# Substitutions in a minibinder against a Roadblock/LC7 domain protein

The target was a Roadblock/LC7 domain-containing protein from Calditrichota bacterium.

Target sequence: MIRQFFLQVIEQKGTEAIGIFSHDGKMLDNWLASGSSDNVLKDLGETFLHIYSVLSRPDMAELKEIQISFDKGMVFARASERFYLLVIQRHNANPNLIRMAANCGIHELENHRKGQRMIRKLPEQSLSKKHFNELDEVEKIMLDHIMR

Starting minibinder: MNALKKFVKDFIKGIKELFPDWDIEKMKVSYYFEEKDGKRYLIVIIELELKKDDGETMYLYQENEFKLN

Modelled complex:
């Protein structure tokens, strides 16, 4: 699934990992560069739910996209109706091209029969209904994995 | 009180909770309107430059969506 819809993201220099998650934080599919581990992707997937819960106002404003860029790397996240995408890149990546390629891939996924089948099987839960109790743990994950 | 002003204030609180060791050096707030499937949305863009005591810099770009109708 990721190789079909996010090839343009995969082909960008520095792309380390791509993950698609259900709104409850379960990883549905992933792609990893050679020698990479999915542990960081799983941890950052949960971290995004926390970021979403802190930065969204569900009755007013919903966080749809966040991109965090620093010298050592870049993390891109974008929420869709029933899933969210996470992209991890090394610091030599072009963040604007990643945003464009990722959003193009999400659009293609949402309009393809195969992608629509996957989406229909996902729960109708909103990201805004997630609860997280430990802000200090989120900070550690972000610092350990993003800010190396 | 302006709802956008309250949102930005609450957003700054959230950033300080998520990144307590980082200071907001610069903030740019911009917005545009979008129409999709007969519904109107306000898209608010917040761009931040954050700085740590050791001179390390982090840039955040984010979009929030307000449904208007």
């Amino acid at each position: 699934m990721i190789r079909q819809f996010f090839l343009q993201v995969i082909e960008q220099k520095g792309t380390e990992a791509i993950g698609i998650f259900s709104h409850d934080g379960k990883m549905l599919d992933n792609w990893l560069a050679s020698g990479s581990s999915d542990n960081v992707l799983k941890d950052l997937g949960e971290t995004f739910l926390h970021i979403y819960s802190v930065l969204s106002r569900p009755d007013m404003a919903e966080l749809k996209e966040i991109q965090i860029s620093f010298d050592k790397g870049m993390v891109f996240a974008r929420a869709s109706e029933r899933f969210y995408l996470l992209v991890i890149q090394r610091h030599n990546a072009n963040p604007n091209l990643i945003r464009m390629a990722a959003n193009c891939g999400i659009h293609e996924l949402e309009n393809h029969r195969k992608g629509q089948r996957m989406i229909r099987k996902l729960p109708e839960q909103s990201l805004s209904k997630k609860h997280f109790n430990e802000l200090d743990e989120v900070e550690k994950i972000m610092l350990d994995h993003i800010m190396r | 009180m302006n709802a956008l002003k309250k949102f930005v204030k609450d957003f700054i609180k959230g950033i300080k909770e998520l990144f307590p060791d980082w200071d907001i050096e610069k903030m740019k707030v911009s917005y545009y309107f979008e129409e999709k499937d007969g519904k109107r949305y306000l898209i608010v863009i917040i761009e931040l430059e954050l700085k740590k005591d050791d001179g390390e810099t982090m840039y955040l770009y984010q979009e929030n969506e307000f449904k208007l109708n």

All structures and binding outcomes here were computed predictions, and none was checked by experiment.

## E56Q/L60R

The E56Q/L60R mutant was predicted to bind far more weakly than the starting design, and could not be placed reliably on the target. On the binder's third strand, E56 had made no lasting contact, while L60 had rested against target I66 and I68. Putting a charge against two isoleucines was the likelier cause, although the substitutions were not separated.

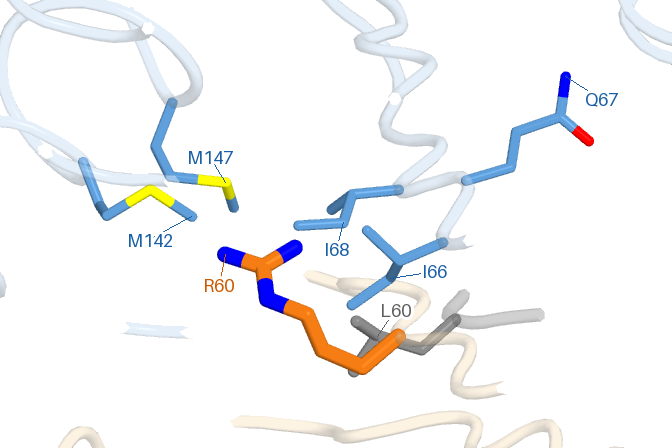
Close-up of L60R near target I66, Q67 and I68, with the mutant overlaid on the earlier pose, the old side chain gray, the new one orange and target residues blue. The close-ups each come from a single predicted structure, whose polar contacts are dashed; only those that persist from model to model count as bonds in the text.

## E17D/F19V

With E17D/F19V in place, the binder appeared to fall far short of the starting design in predicted binding. E17, in the binder's first helix, had leaned on target L135, and F19, in the following loop, had grazed target I68. Both side chains became shorter, but with no dependable model of the complex, neither could be singled out.

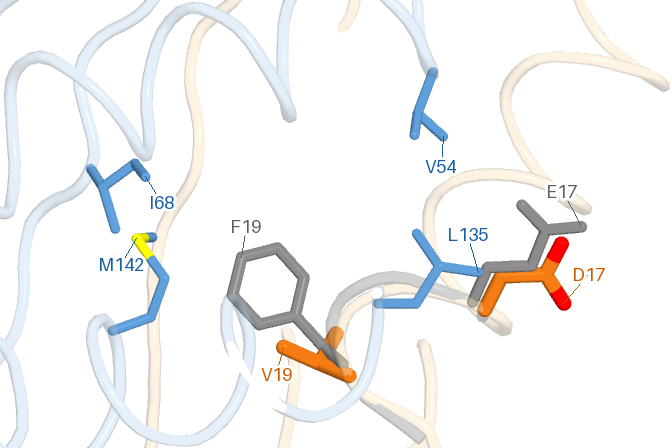
E17D/F19V overlaid on the earlier pose, with target V54, I68, L135 and M142.

## N64Y

The predicted binding outcome for N64Y, compared with the starting design, was a large gain. On the binder's third strand, N64 had lain against target E62 and L63. Tyrosine packed against target A61 and L63 and hydrogen-bonded to the backbone of target L55. Its ring probably suited this nonpolar patch while carrying a hydroxyl to a polar partner.

Elsewhere, binder D10 gained a backbone hydrogen bond with target R57, binder Y61 met target Q67, and binder E63 formed a salt bridge with target R78. Binder F7 and L60 lost touch with target A61 and I66, respectively. This mutant became the working design.

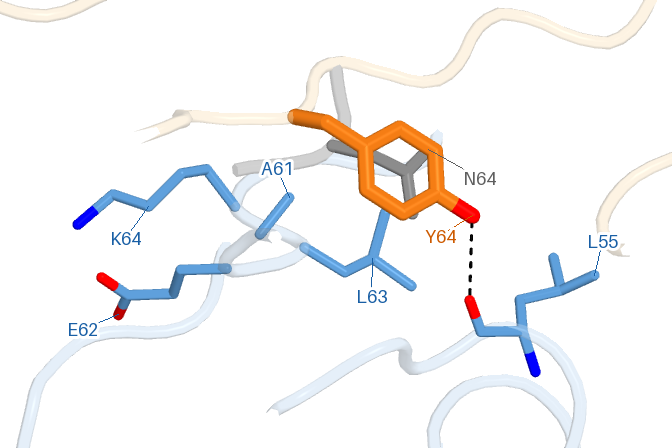
N64Y among target L55, A61, E62, L63 and K64.

## L60F

The predicted affinity of the L60F mutant, set against the working design, came out behind. Phenylalanine sat against target I68 just as leucine had, and binder Y59 added packing against target S69. These contacts did not explain the loss, though a rigid ring may have fitted less comfortably. Leucine was retained.

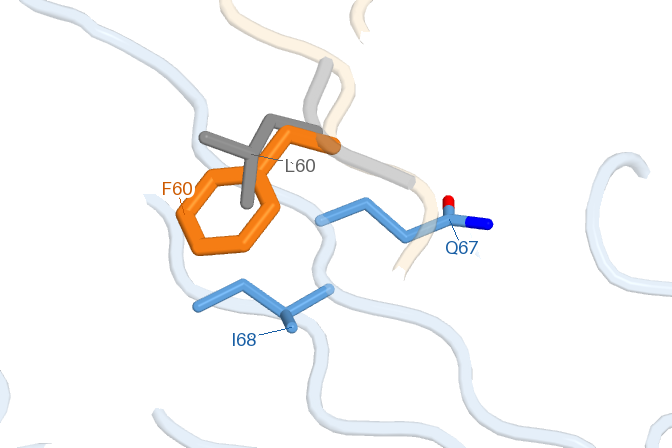
L60F beside target Q67 and I68.

## M58D

The M58D mutant was modelled as a much weaker binder than the working design, with no well-defined bound position. Binder M58, on the third strand, had covered target I68 and F70. Aspartate was short and charged, so it presumably gave up that hydrophobic contact and was costly to remove from water.

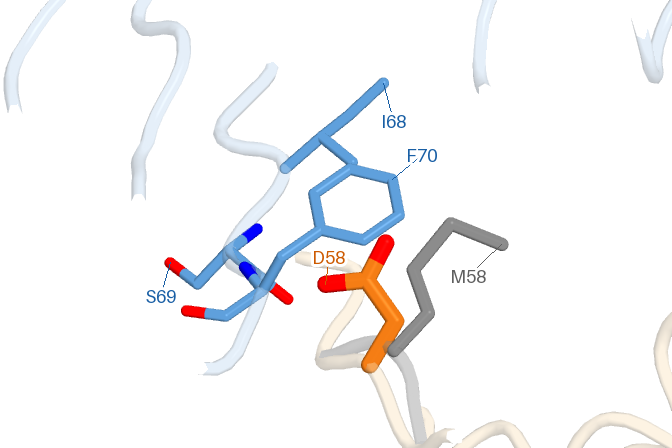
M58D overlaid on the earlier pose, with target I68, S69 and F70.

## L18W

With L18W in place, the binder was predicted to underperform the working design badly. L18, in the binder's first helix, had nestled against I51, V54 and L55 of a target helix. The tryptophan mutant found no convincing pose, suggesting that the site could not accommodate so large a ring.

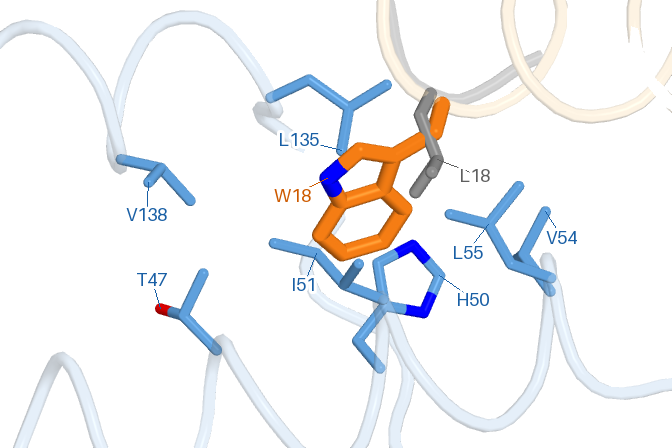
L18W overlaid on the earlier pose, with target H50, I51, V54 and L55.

## L18A

For L18A, the computed binding outcome relative to the working design was a large loss. Alanine only brushed target V54, and the binder shifted: its F19 came onto target I51, while its F11 left target L55. Together with the tryptophan result, this suggested a hydrophobic site sensitive to size in both directions.

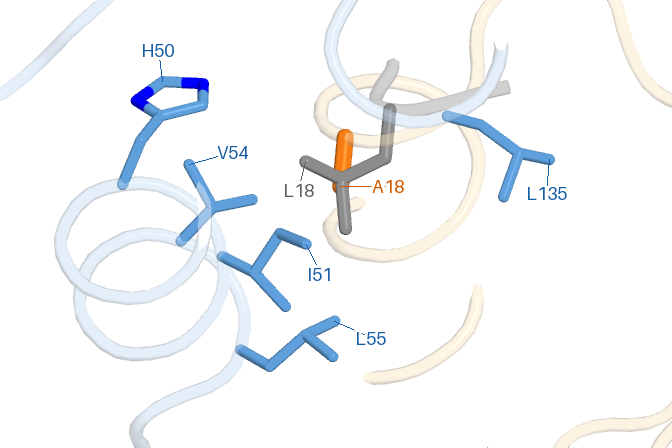
L18A beside target H50, I51, V54, L55 and L135.

## Y64M/E65Y

In predicted affinity, Y64M/E65Y came out far behind the working design, and its placement was uncertain. Methionine could not reproduce the hydrogen bond from binder Y64 to target L55, nor lay a ring against target A61 and L63. Binder E65 had paired backbones with target E62, despite their like charges, and packed against target K64. Losing Y64 was a plausible cause, but either substitution could have contributed.

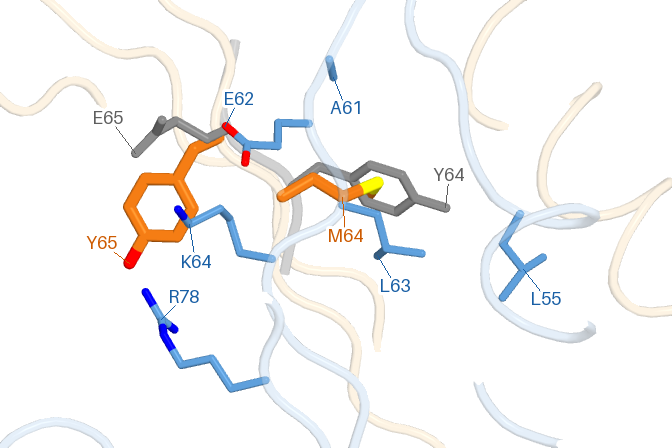
Y64M/E65Y overlaid on the earlier pose, with target L55, A61, E62, L63 and K64.

## E63K

The E63K mutant was predicted to bind more tightly than the working design. Binder E63, on the third strand, had formed a salt bridge with target R78 but also sat near the negative charge of target E65. Lysine gave up the R78 bridge, packed along target E65 and formed a salt bridge with it, while the backbone hydrogen bonds to target K64 and E65 persisted. Turning repulsion into attraction apparently outweighed the lost pairing, and E63K joined N64Y in the working design.

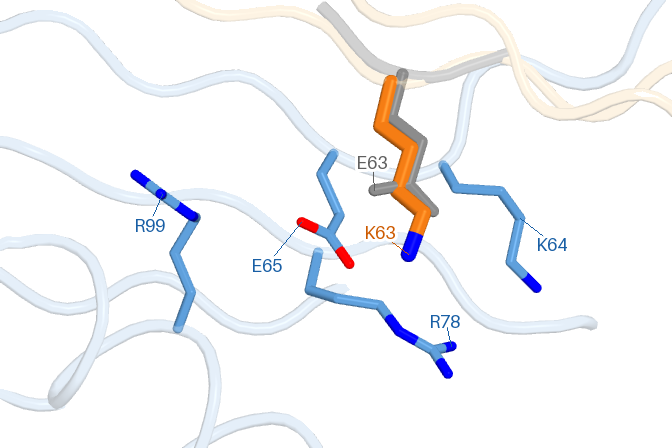
E63K with target K64, E65, R78 and R99.

## Y61R

Carrying Y61R, the binder appeared to trail the working design in modelled binding. Binder Y61, on the same strand, had packed against target Q67 and R99. Arginine kept the backbone hydrogen bond to Q67 and gained a salt bridge with target E65, but lost the Q67 packing and brought its positive charge against R99. The pose also moved. A neutral ring seemed better suited to this site between opposite charges, and tyrosine stayed.

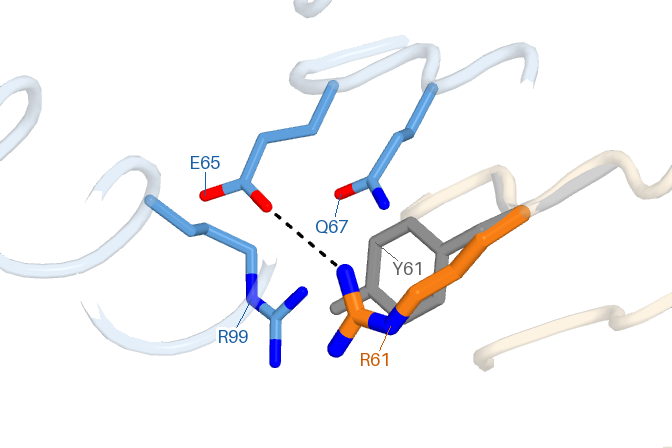
Y61R with target E65, Q67 and R99, the earlier binder overlaid on the new pose.

## F7Y/E65Y

The expected binding outcome for F7Y/E65Y, against the working design, was a loss. In the binder's first helix, Y7 kept phenylalanine's contacts with target R57 and M60, added A61, and hydrogen-bonded to the backbone of target L55. Binder Y64 lost its own bond to that backbone and its contact with A61, packing against L55 instead. The two tyrosines may have competed for one partner.

Binder Y65 preserved the backbone pairing with target E62 and the packing on target K64, without the charge repulsion. Binder Q62 gained contact with target I66, and binder Y61 lost its packing on target Q67. Neither substitution could be blamed individually, and neither was kept.

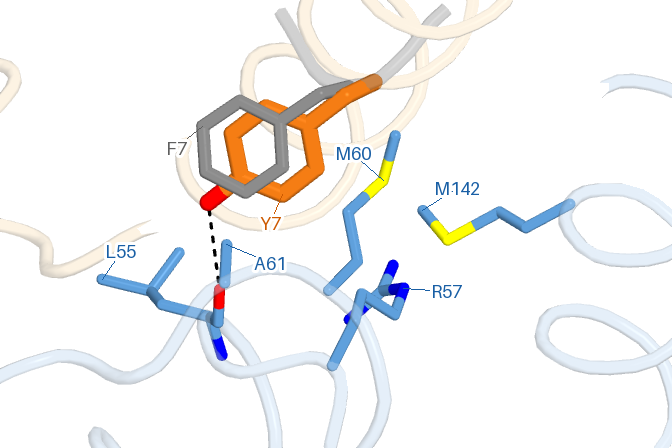
F7Y with target L55, R57, M60 and A61, the earlier binder overlaid on the new pose.

## Y59N/F66L

Set against the working design, the computed affinity of Y59N/F66L came out far lower. On the binder's third strand, N59 kept the backbone hydrogen bond to target S69, and L66 still touched target M60 and A61. The binder shifted, bringing its L18 onto target H50 and its Q62 onto target I66. The contacts did not account for so large a loss; removing two aromatic rings may have affected the binder's own packing.

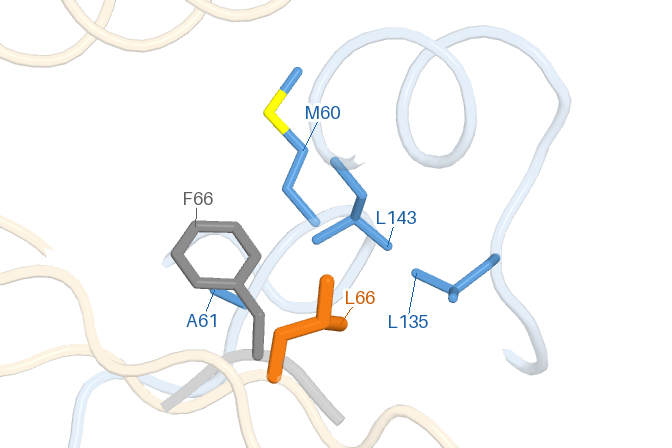
F66L with target M60 and A61, the earlier binder overlaid on the new pose.

## L18W/Y64R

The L18W/Y64R mutant was expected to bind much more weakly than the working design, and no trustworthy complex emerged. It altered both the binder leucine facing target I51, V54 and L55 and the tyrosine facing target L55, A61 and L63. Since L18W alone had already been highly damaging, the result said little about arginine at position 64.

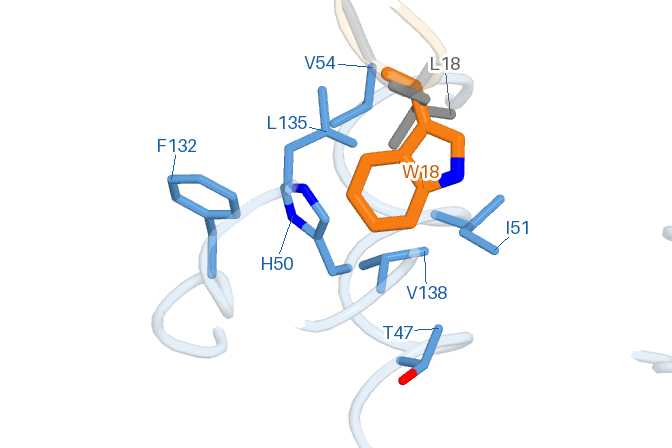
L18W overlaid on the earlier pose, with target H50, I51 and V54.

## D21K/Q62T

With D21K/Q62T in place, the binder was predicted to outbind the working design. D21, in a binder loop, had lacked a stable partner, whereas K21 formed a salt bridge with target D136. On the third strand, Q62 had packed against target L63, while T62 only skimmed target L63, E65 and I66. The new charge pair offered the more evident explanation, but threonine also favors strands, and the effects were not separated. Both substitutions entered the working design.

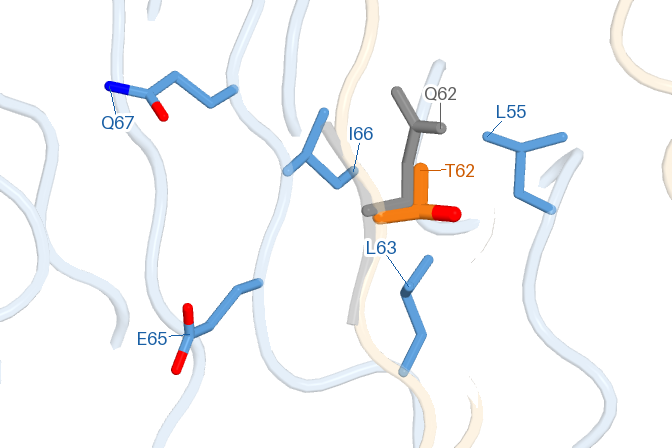
Q62T with target L55, L63, E65, I66 and Q67.

## F11V

The predicted binding outcome for F11V, compared with the working design, was a wash. In the binder's first helix, F11 had packed against target L55, whereas valine made only glancing contact with target L55 and R57. Small rearrangements may have compensated: binder F7, D10 and W22 gained packing against target A61, R57 and F70, respectively. Binder E17 left target V54, and binder E56 moved away from the like charge of target E139. The substitution was not carried forward.

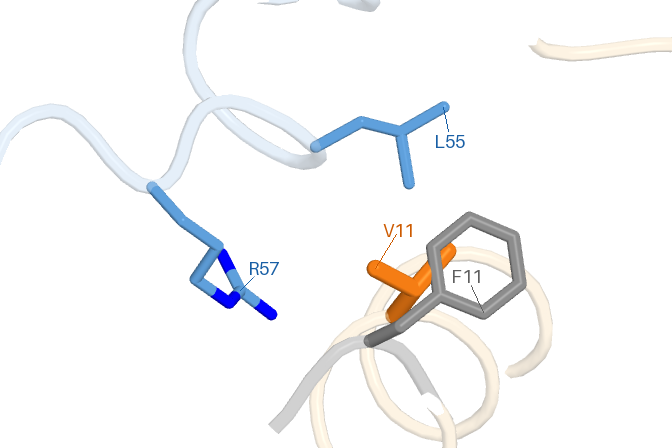
F11V beside target L55 and R57.

## T57I

In modelled affinity, the T57I mutant came out about even with the working design. Both side chains, on the binder's third strand, lay only at the fringe of target S69 and F70, so extra hydrophobicity probably had little to act on. Threonine was retained.

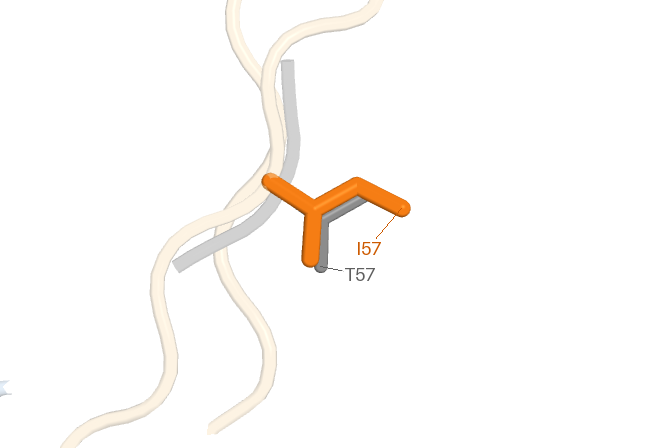
Close-up of T57I, with no target residue near enough to be drawn.

## The final design and the target's preferences

The best design overall carried D21K/Q62T/E63K/N64Y. It had a confidently modelled interface and was predicted to bind far better than the starting design.

Final sequence: MNALKKFVKDFIKGIKELFPKWDIEKMKVSYYFEEKDGKRYLIVIIELELKKDDGETMYLYTKYEFKLN

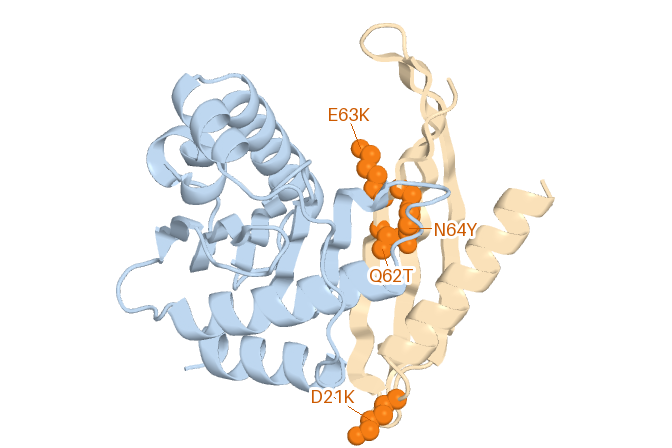
The final complex, with the target pale blue, the binder pale orange and the side chains that differ from the start shown as orange spheres.

The predictions favored a binder strand paired with target residues 62 to 69, through the backbones of binder positions 59, 61, 63 and 65. Along that strand they favored nonpolar M58 and L60 facing target I68, a neutral aromatic at 61 against target Q67 and R99, and lysine at 63 opposite target E65. Tyrosine at 64, reaching target A61, L63 and the L55 backbone, gave the largest predicted gain.

Beside the strand, the models preferred a leucine-sized side chain at binder position 18 against target I51, V54 and L55. Lysine at 21, paired with target D136, and threonine at 62 were favored as a pair. Positions 11 and 57 tolerated the one alternative tried at each.

The predictions disfavored a much larger or smaller residue at 18, aspartate at 58, phenylalanine at 60 and arginine at 61. With less certainty, because the evidence came from double mutants, they also argued against a charge at 60, a second tyrosine aimed at the target L55 backbone, shortening positions 17 and 19 together, and removing the rings at 59 and 66 together.